# Side-chain swaps in an antibody Fv directed at a DUF952 domain-containing protein

The target is a DUF952 domain-containing protein from Actinomycetes.

Target sequence: MIYHLAEPADWEQAHDSGAYDSSTRGIRLEQQGFIHACKDHDQLKRVAQTIYADKPQLLLLTMDEEKLEAAGLEVRYEPGDSRDPNSEVFPHIYGGAIPLDLIECERYQA

Starting Fv, numbered sequentially along each chain: VH: EVQLQESGPSLVKPSQTLSLTCSVTGVSITDGVWNWIRKFPGNKFEYMGYITVTGRAQYNPSLKSRISFTRDTSKNQFYLKLNSVTTEDTATYYCAINLLDIWGAGTTVTVSS VL: DVVMTQSPVSLPVSLGDQASISCRSSQSVLDYLGDNNLHWFLQKPGQSPKLLIYKASNRASGVPDRFSGSGSGTDFTFKISRVEAEDLGVYFCFQGLFRDATFGGGTKLEIK

In silico complex, binder last:
Amino acid sequence: MIYHLAEPADWEQAHDSGAYDSSTRGIRLEQQGFIHACKDHDQLKRVAQTIYADKPQLLLLTMDEEKLEAAGLEVRYEPGDSRDPNSEVFPHIYGGAIPLDLIECERYQA
Amino acid sequence: EVQLQESGPSLVKPSQTLSLTCSVTGVSITDGVWNWIRKFPGNKFEYMGYITVTGRAQYNPSLKSRISFTRDTSKNQFYLKLNSVTTEDTATYYCAINLLDIWGAGTTVTVSS
Amino acid sequence: DVVMTQSPVSLPVSLGDQASISCRSSQSVLDYLGDNNLHWFLQKPGQSPKLLIYKASNRASGVPDRFSGSGSGTDFTFKISRVEAEDLGVYFCFQGLFRDATFGGGTKLEIK
Repeated sequence: MIYHLAEPADWEQAHDSGAYDSSTRGIRLEQQGFIHACKDHDQLKRVAQTIYADKPQLLLLTMDEEKLEAAGLEVRYEPGDSRDPNSEVFPHIYGGAIPLDLIECERYQA
Repeated sequence: EVQLQESGPSLVKPSQTLSLTCSVTGVSITDGVWNWIRKFPGNKFEYMGYITVTGRAQYNPSLKSRISFTRDTSKNQFYLKLNSVTTEDTATYYCAINLLDIWGAGTTVTVSS
Repeated sequence: DVVMTQSPVSLPVSLGDQASISCRSSQSVLDYLGDNNLHWFLQKPGQSPKLLIYKASNRASGVPDRFSGSGSGTDFTFKISRVEAEDLGVYFCFQGLFRDATFGGGTKLEIK
């Protein structure tokens, strides 16, 4: 299982289009080239406390890597800053927007 | 000491493919992230994209499908191909490592009939 | 597309003056690691660019402490506390966060 923090507005937009395409706060898939995710709750907590520290309402998206790969998406474990080979490794989801039936959504509990 | 040097043609005709080589010494090509950047007349830079440590390329969308990057680990080189060039592709081309901490000397390419 | 707006375009100074250069991003450059993916370069005539400041505020190796960077999100400042003749050239900011990573338009630091 890998995890992603989503803003409610981005999740609502994904319902209108049928697929989720936000990479991180304010950055779309087409701008980044992939969708950021977290490998575990420790990474998730640090992301929540850093780039979302001012956001009281977040959604936790949970995804199964095997189901993502079966749907034609690719999960790569690579440096979080792709240009810094020494940066912390995160899962990045390549191949397009994520169909909503591959995503379990709940309120994020800090 | 890490050093980078660009090489390739100084003149390319419109509609042709520009091919450039970056030769790397002092570090294995597999241990870094390798970037291409160009500087246009008038002091404007454009970031073209990079090759990750795993050898996968990411491109600036402004160049779309015209551009491709490859690397040759046995020669310790990485390459730029830019298809269908126009006079607007006239620039000095640079290669650089990682967060652009070390740059090559640059090679000037003119696209002209 | 992310637009990097750099000001001023030209900055005339006397040696020993403080210099200050602004860089504004049309979108936040705060990355997933919590770092501002914003960097500063100097290009002197006939030379390749040199990295001075990375991730908004960190001096690159060998860069004198008279150079500094600050800011976060969308608004960044680069400062030289006492300009020396070797500091003259064109300064660029750069965001490396997005696929369309972008440079600012440059600030020419020159003698009055």

All structures and binding outcomes described here are predicted by computation, and none comes from an experiment.

## Heavy-chain p.Leu99Met with light-chain p.Tyr32Gly and p.Asn37Gln

The first candidate combines heavy-chain p.Leu99Met with light-chain p.Tyr32Gly and p.Asn37Gln, and predicted binding is far weaker. In the starting design, heavy-chain Leu99 lies against target Arg83 and Asp84, and light-chain Asn37 hydrogen-bonds to target Asp81. Light-chain Tyr32, in CDR-L1, fills a site formed by target Thr24, His36, Cys38, Val47, Ile51 and Phe90. Glycine would leave this space empty, but the candidate has no reliable bound structure and the swaps cannot be separated. The starting design remains the current lead.

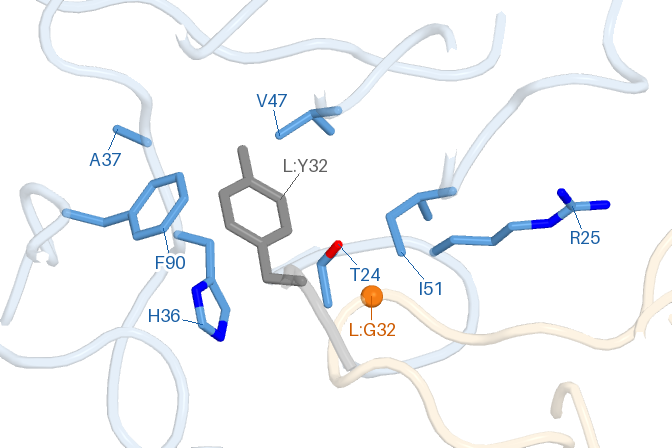
Light-chain p.Tyr32Gly near target His36, Val47, Ile51 and Phe90, with the old side chain gray, the new one orange and target residues blue. The close-ups each come from a single predicted structure, whose polar contacts are dashed; the description keeps to bonds found in a majority of the models.

## Heavy-chain p.Val53Thr

With heavy-chain p.Val53Thr in CDR-H2, predicted affinity increases. Valine and threonine both merely graze target Pro85, so the contacts do not explain the gain. A hydroxyl on a side chain of similar shape may suit this peripheral position. The candidate becomes the current lead.

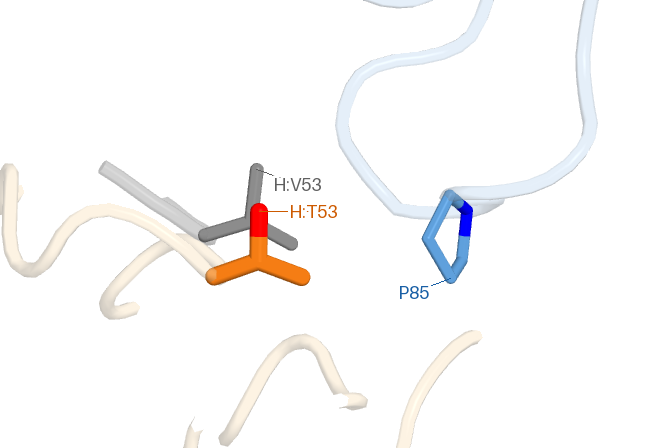
Heavy-chain p.Val53Thr beside target Pro85.

## Heavy-chain p.Arg56Tyr

Computed binding goes up with heavy-chain p.Arg56Tyr, also in CDR-H2. The old arginine forms a salt bridge with target Glu74, but it also presses against the like-charged Arg76 on a target strand. Tyrosine gives up the bridge and keeps the Arg76 contact, while light-chain Arg99 loses a hydrogen bond to the target Glu30 backbone. Replacing charge repulsion with a ring that can lie against arginine plausibly outweighs these losses. The swap joins Thr53 in the current lead.

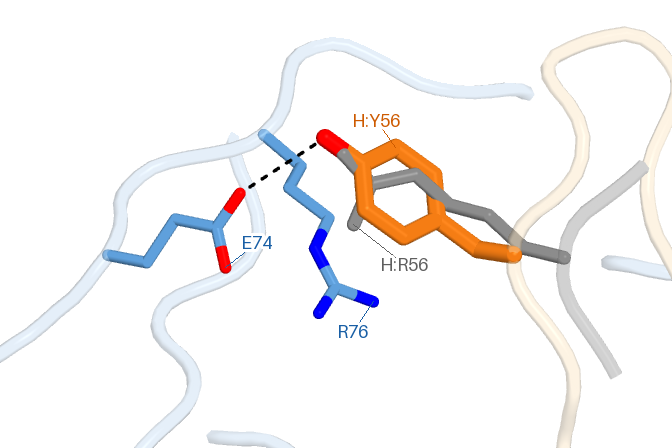
Heavy-chain p.Arg56Tyr with target Glu74 and Arg76.

## Heavy-chain p.Tyr50Asn with light-chain p.Tyr32Ile and p.Gly96Met

Combining heavy-chain p.Tyr50Asn with light-chain p.Tyr32Ile and p.Gly96Met makes predicted affinity decrease sharply. In the current lead, heavy-chain Tyr50 hydrogen-bonds to target Ser82 and rests against Ser82 and Arg83, while the light-chain Gly96 backbone bonds to Arg83. Both flanks of that arginine thus change along with the Tyr32 site. No dependable complex emerges to show which change matters, and all are discarded.

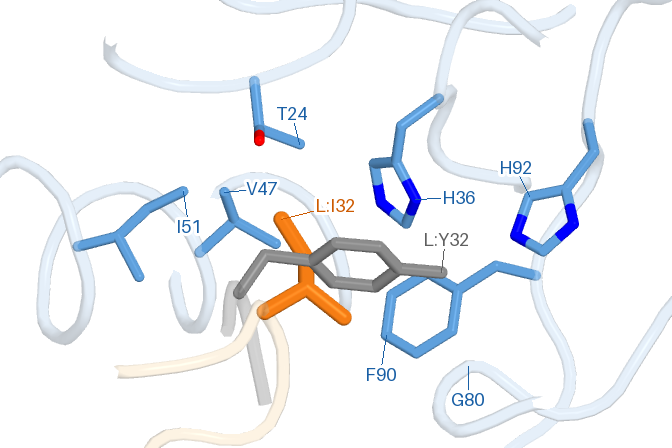
Light-chain p.Tyr32Ile among target Thr24, His36, Val47, Ile51 and Phe90.

## Heavy-chain p.Tyr56Asn and p.Leu99Ala with light-chain p.Phe94Arg

Heavy-chain p.Tyr56Asn and p.Leu99Ala, together with light-chain p.Phe94Arg, give much weaker predicted binding. The heavy-chain swaps remove the ring that meets target Arg76 and trim the leucine that supports target Arg83 and Asp84. Light-chain Phe94 has no lasting target contact, although a charge there could disturb the Fv itself. The candidate's placement is too uncertain to test these ideas, and the current lead stands.

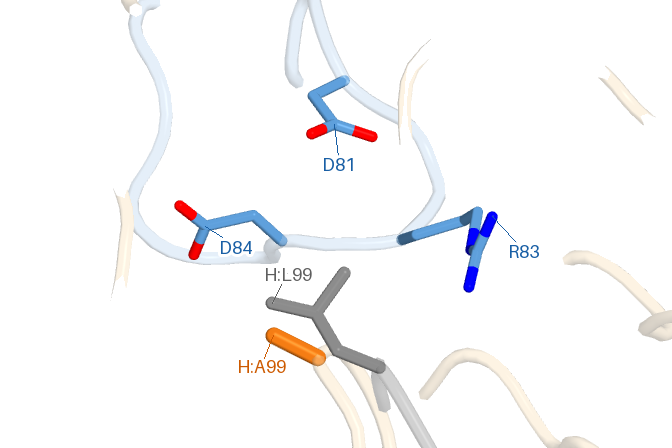
Heavy-chain p.Leu99Ala near target Asp81, Arg83 and Asp84.

## Light-chain p.Phe94Tyr

Light-chain p.Phe94Tyr, in CDR-L3, leaves computed binding essentially unchanged. The tyrosine just reaches target Arg83, which phenylalanine does not steadily touch. Hydrogen bonds also appear from the light-chain Phe98 backbone to target Arg83 and from light-chain Arg99 to the target Glu30 backbone. They bring no net benefit, and Phe94 is retained.

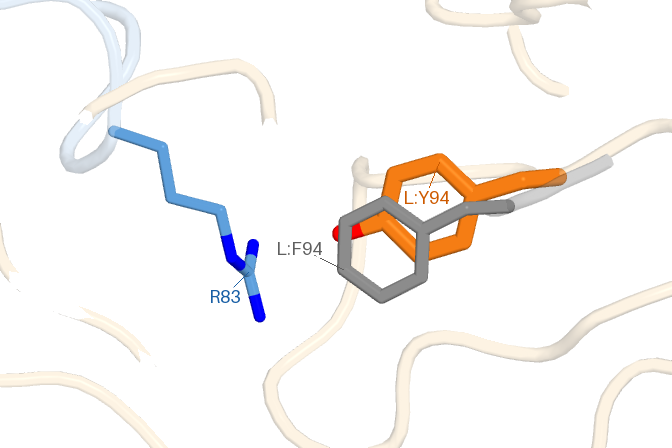
Light-chain p.Phe94Tyr beside target Arg83.

## Light-chain p.Tyr32Phe, p.Leu97Glu and p.Arg99Lys

Predicted affinity decreases for the candidate bearing light-chain p.Tyr32Phe, p.Leu97Glu and p.Arg99Lys. Phe32 keeps the tyrosine's contacts and adds target Cys38 and Ile51. Glu97 still meets target Ile27 and Gln32, and Lys99 follows arginine along target Gln31, Gln32 and Gly33. However, light-chain Asn37 loses its hydrogen bond to target Asp81. That loss, or a carboxylate against the nonpolar Ile27, could be responsible. None of the swaps is kept.

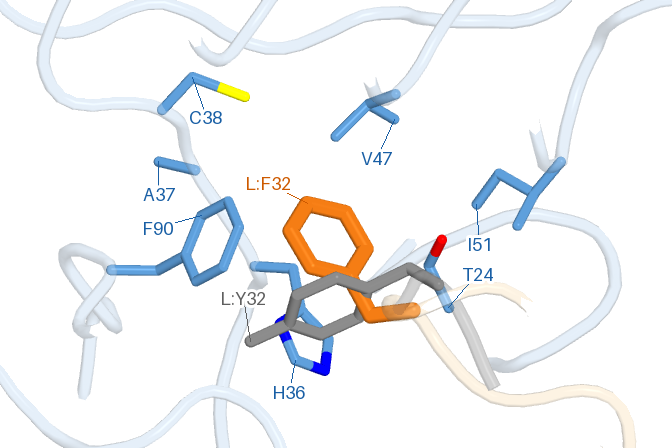
Light-chain p.Tyr32Phe among target His36, Cys38, Val47, Ile51 and Phe90.

## Heavy-chain p.Asn98Tyr with light-chain p.Gly96Trp and p.Phe98Leu

When heavy-chain p.Asn98Tyr accompanies light-chain p.Gly96Trp and p.Phe98Leu, computed binding goes down steeply. Heavy-chain Asn98 originally touches target Pro85, light-chain Gly96 bonds to target Arg83, and light-chain Phe98 covers target Ile27 and Gln31. Large rings replacing asparagine and glycine may crowd the target loop carrying Arg83 and Pro85, though no trustworthy structure confirms this. The current lead is unchanged.

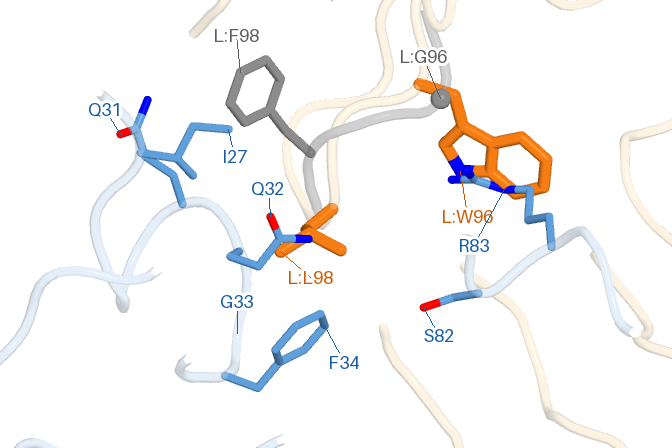
Light-chain p.Phe98Leu and p.Gly96Trp, overlaid on the earlier design's pose, with target Ile27, Gln31, Gln32 and Arg83.

## Heavy-chain p.Asn98Leu

On its own, heavy-chain p.Asn98Leu in CDR-H3 makes predicted binding far weaker. Leucine touches target Pro85 just as asparagine does, so the contacts offer no explanation. The two are similar in size, which suggests that the polar amide matters, perhaps for the shape of this short loop. Asn98 stays.

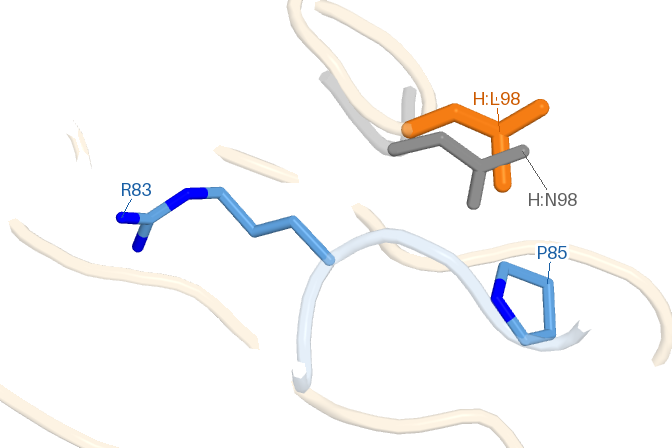
Heavy-chain p.Asn98Leu with target Arg83 and Pro85.

## Light-chain p.Tyr32Leu, p.Gly96Leu and p.Leu97Ala

Light-chain p.Tyr32Leu, p.Gly96Leu and p.Leu97Ala together decrease predicted affinity. Leu32 keeps target His36 and Phe90 and gains a backbone hydrogen bond to Thr50, but lets go of Thr24 and Val47. Ala97 loses target Ile27 and only brushes Gln32, while light-chain Leu33 parts from target Gly80. Leu96 preserves the backbone bond to target Arg83 and adds packing there. New hydrogen bonds from CDR-L3 to target Arg83 and Glu30 apparently fail to offset the lost packing, and the candidate is set aside.

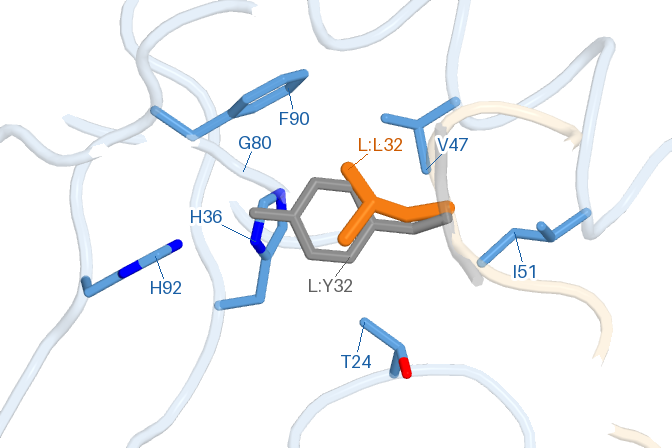
Light-chain p.Tyr32Leu near target Thr24, His36, Val47 and Phe90.

## Light-chain p.Phe94Met

Computed binding goes down with light-chain p.Phe94Met. Neither side chain holds a stable target contact, so the effect is probably indirect. Light-chain Arg99 loses its backbone pairing with target Gln31, and the backbones of light-chain Phe98 and Arg99 gain bonds to target Arg83. Since tyrosine is tolerated at position 94, an aromatic ring may help brace CDR-L3. The current lead keeps phenylalanine.

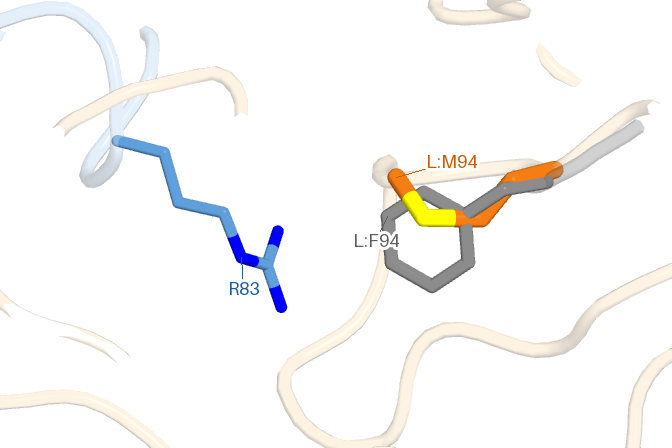
Light-chain p.Phe94Met near target Arg83.

## Light-chain p.Leu97Phe

The candidate with light-chain p.Leu97Phe has weaker predicted binding. The ring still touches target Ile27, but the backbone hydrogen bond to target Gln32 disappears, even as light-chain Arg99 regains its bond to target Glu30. The bulkier side chain may shift the loop slightly out of register. Leu97 is retained.

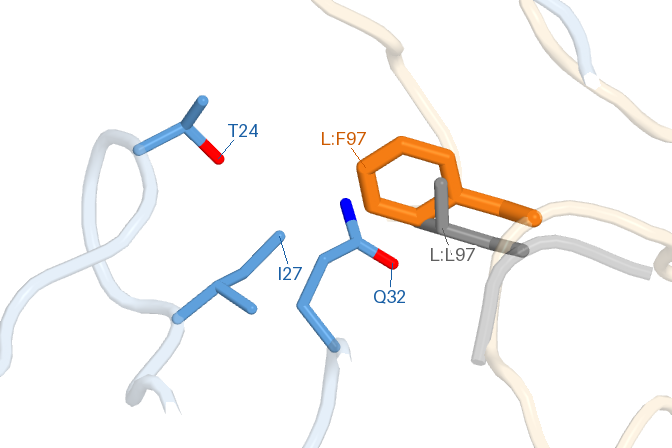
Light-chain p.Leu97Phe with target Thr24, Ile27 and Gln32.

## Light-chain p.Phe98Asp

Predicted affinity holds steady with light-chain p.Phe98Asp. Aspartate gives up target Ile27, keeps Gln31, reaches Gln32 and bonds through its backbone to Arg83. Elsewhere, light-chain Leu33 gains target Ser87 and light-chain Arg99 bonds to target Glu30, while light-chain Gln27 loses its bond to target Gln31. The ring thus seems dispensable beside this polar helix, but the swap is not adopted.

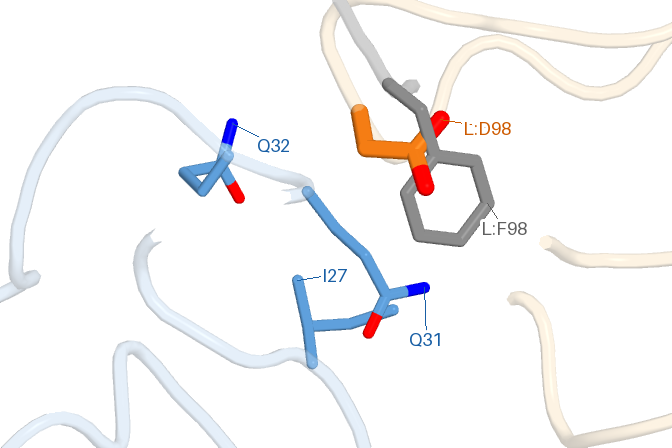
Light-chain p.Phe98Asp with target Ile27, Gln31 and Gln32.

## Heavy-chain p.Asn98Phe

Heavy-chain p.Asn98Phe sends computed binding far down. The contact with target Pro85 persists and again leaves the loss unexplained. Aliphatic and aromatic replacements both fare badly, which strengthens the inference that this position needs a compact polar residue. The current lead keeps asparagine.

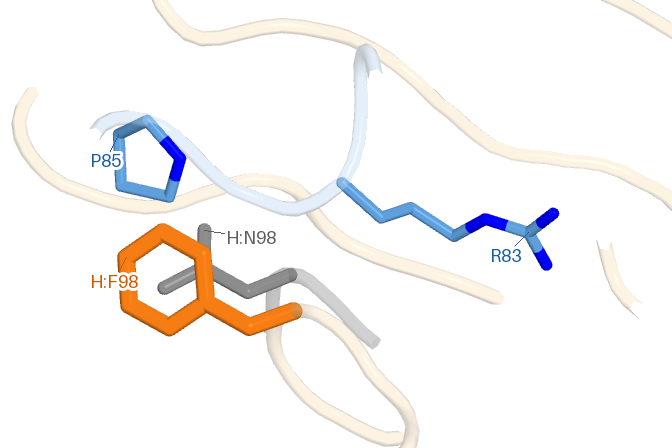
Heavy-chain p.Asn98Phe with target Arg83 and Pro85.

## Heavy-chain p.Gly32Ala with light-chain p.Tyr32Ile and p.Phe98Ser

With heavy-chain p.Gly32Ala and light-chain p.Tyr32Ile and p.Phe98Ser, predicted binding is stronger. Heavy-chain position 32 makes no lasting target contact before or after, although alanine could stiffen CDR-H1. Light-chain Ile32 retains target His36, Val47 and Phe90, exchanging Thr24 for Gly80. Light-chain Ser98 leaves target Ile27 and Gln31 for Gln32, and its backbone bonds to Arg83.

Nearby, light-chain Leu33 gains target Ser87, and light-chain Arg99 bonds to the target Glu30 backbone. Light-chain Gln27 and Arg99 both lose hydrogen bonds to target Gln31. Smaller side chains may let the loops settle more closely, but no swap can be credited alone. Ile32 is evidently tolerated here, which casts suspicion on its earlier partners, heavy-chain p.Tyr50Asn and light-chain p.Gly96Met. All three new swaps enter the current lead.

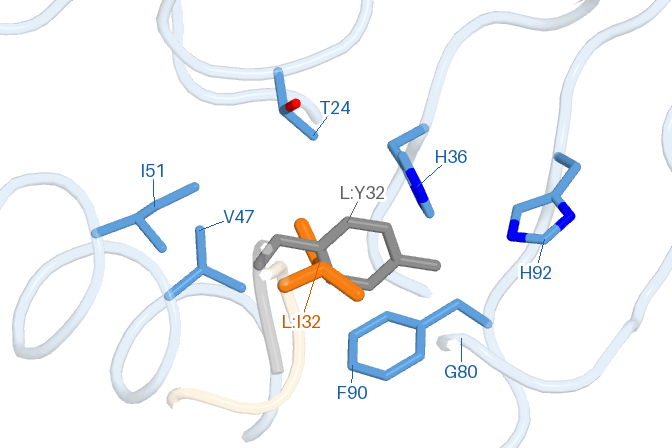
Light-chain p.Tyr32Ile among target His36, Val47, Gly80 and Phe90.

## Heavy-chain p.Tyr56Asp

Predicted affinity decreases greatly with heavy-chain p.Tyr56Asp. Aspartate might seem a natural partner for target Arg76, yet the candidate yields no credible bound arrangement. It may be too short to replace the tyrosine's packing, and target Glu74 and Glu78 could repel it. Tyr56 stays.

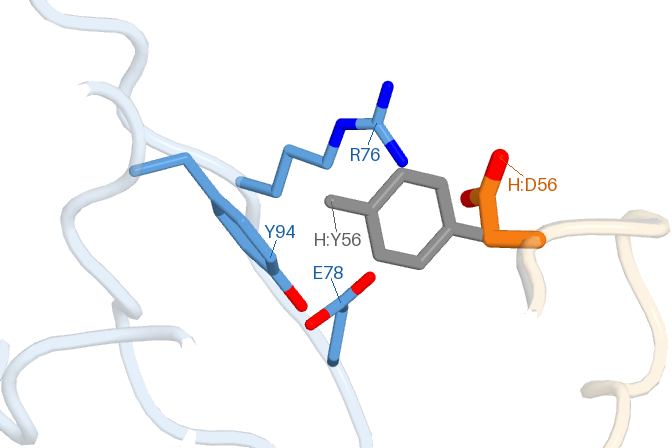
Heavy-chain p.Tyr56Asp, overlaid on the earlier design's pose, with target Arg76, Glu78 and Tyr94.

## Light-chain p.Ala101Ser

Light-chain p.Ala101Ser, in CDR-L3, makes no appreciable difference to predicted binding. Serine turns a glancing contact with target Arg83 into a hydrogen bond. That arginine already has several partners, and the cost of stripping water from a hydroxyl may cancel the benefit. The swap is not carried forward.

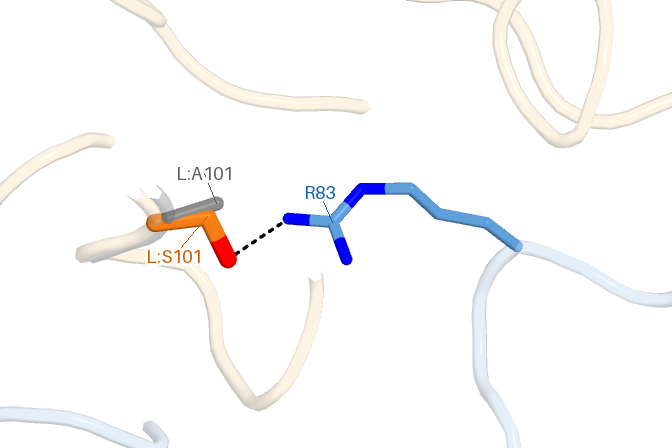
Light-chain p.Ala101Ser beside target Arg83.

## Heavy-chain p.Asp31Arg

Computed binding stays about level with heavy-chain p.Asp31Arg in CDR-H1. Aspartate only skims target Pro85, and arginine makes no consistent contact. The position probably lies too far out for its charge to matter, and the current lead stands.

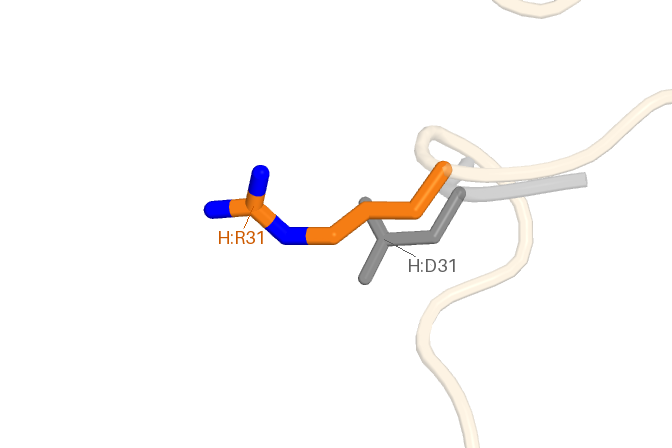
Heavy-chain p.Asp31Arg, with no target residue near enough to be drawn.

## The resulting design and the target's preferences

The best design overall carries heavy-chain p.Gly32Ala, p.Val53Thr and p.Arg56Tyr with light-chain p.Tyr32Ile and p.Phe98Ser. Its predicted binding is far stronger than that of the starting Fv, and its interface is modelled with confidence.

Final sequence: VH: EVQLQESGPSLVKPSQTLSLTCSVTGVSITDAVWNWIRKFPGNKFEYMGYITTTGYAQYNPSLKSRISFTRDTSKNQFYLKLNSVTTEDTATYYCAINLLDIWGAGTTVTVSS VL: DVVMTQSPVSLPVSLGDQASISCRSSQSVLDILGDNNLHWFLQKPGQSPKLLIYKASNRASGVPDRFSGSGSGTDFTFKISRVEAEDLGVYFCFQGLSRDATFGGGTKLEIK

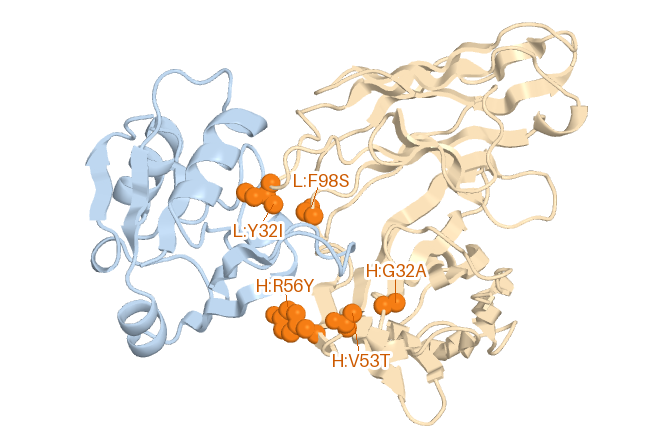
The whole final complex, with the target pale blue, the binder pale orange and side chains that differ from the start as orange spheres.

The predictions favor a binder that encloses the target loop from Gly80 to Pro85. Target Arg83 is central, held by heavy-chain Val33, Tyr47 and Leu99 and by the backbones of light-chain Gly96 and Ser98. Polar partners flank it: heavy-chain Tyr50 for target Ser82, light-chain Asn37 for Asp81 and light-chain Lys55 for Asp84. Beside target Pro85, asparagine is strongly preferred at heavy-chain 98, and threonine does better than valine at heavy-chain 53.

Target Arg76 favors a neutral aromatic partner at heavy-chain 56. The site around target His36, Val47 and Phe90 takes a substantial hydrophobic residue at light-chain 32, with Leu33 alongside. Toward target Ile27 and the helix from Glu30 to Gln32, leucine suits light-chain 97, small polar residues are accepted at 98, and an aromatic residue at 94 appears to support the loop.

The predictions argue against hydrophobic replacements at heavy-chain 98, aspartate or arginine at heavy-chain 56, phenylalanine at light-chain 97 and methionine at light-chain 94. Bulk at light-chain 96 and changes to heavy-chain Tyr50 or Leu99 also warrant caution, although that evidence comes only from combined swaps.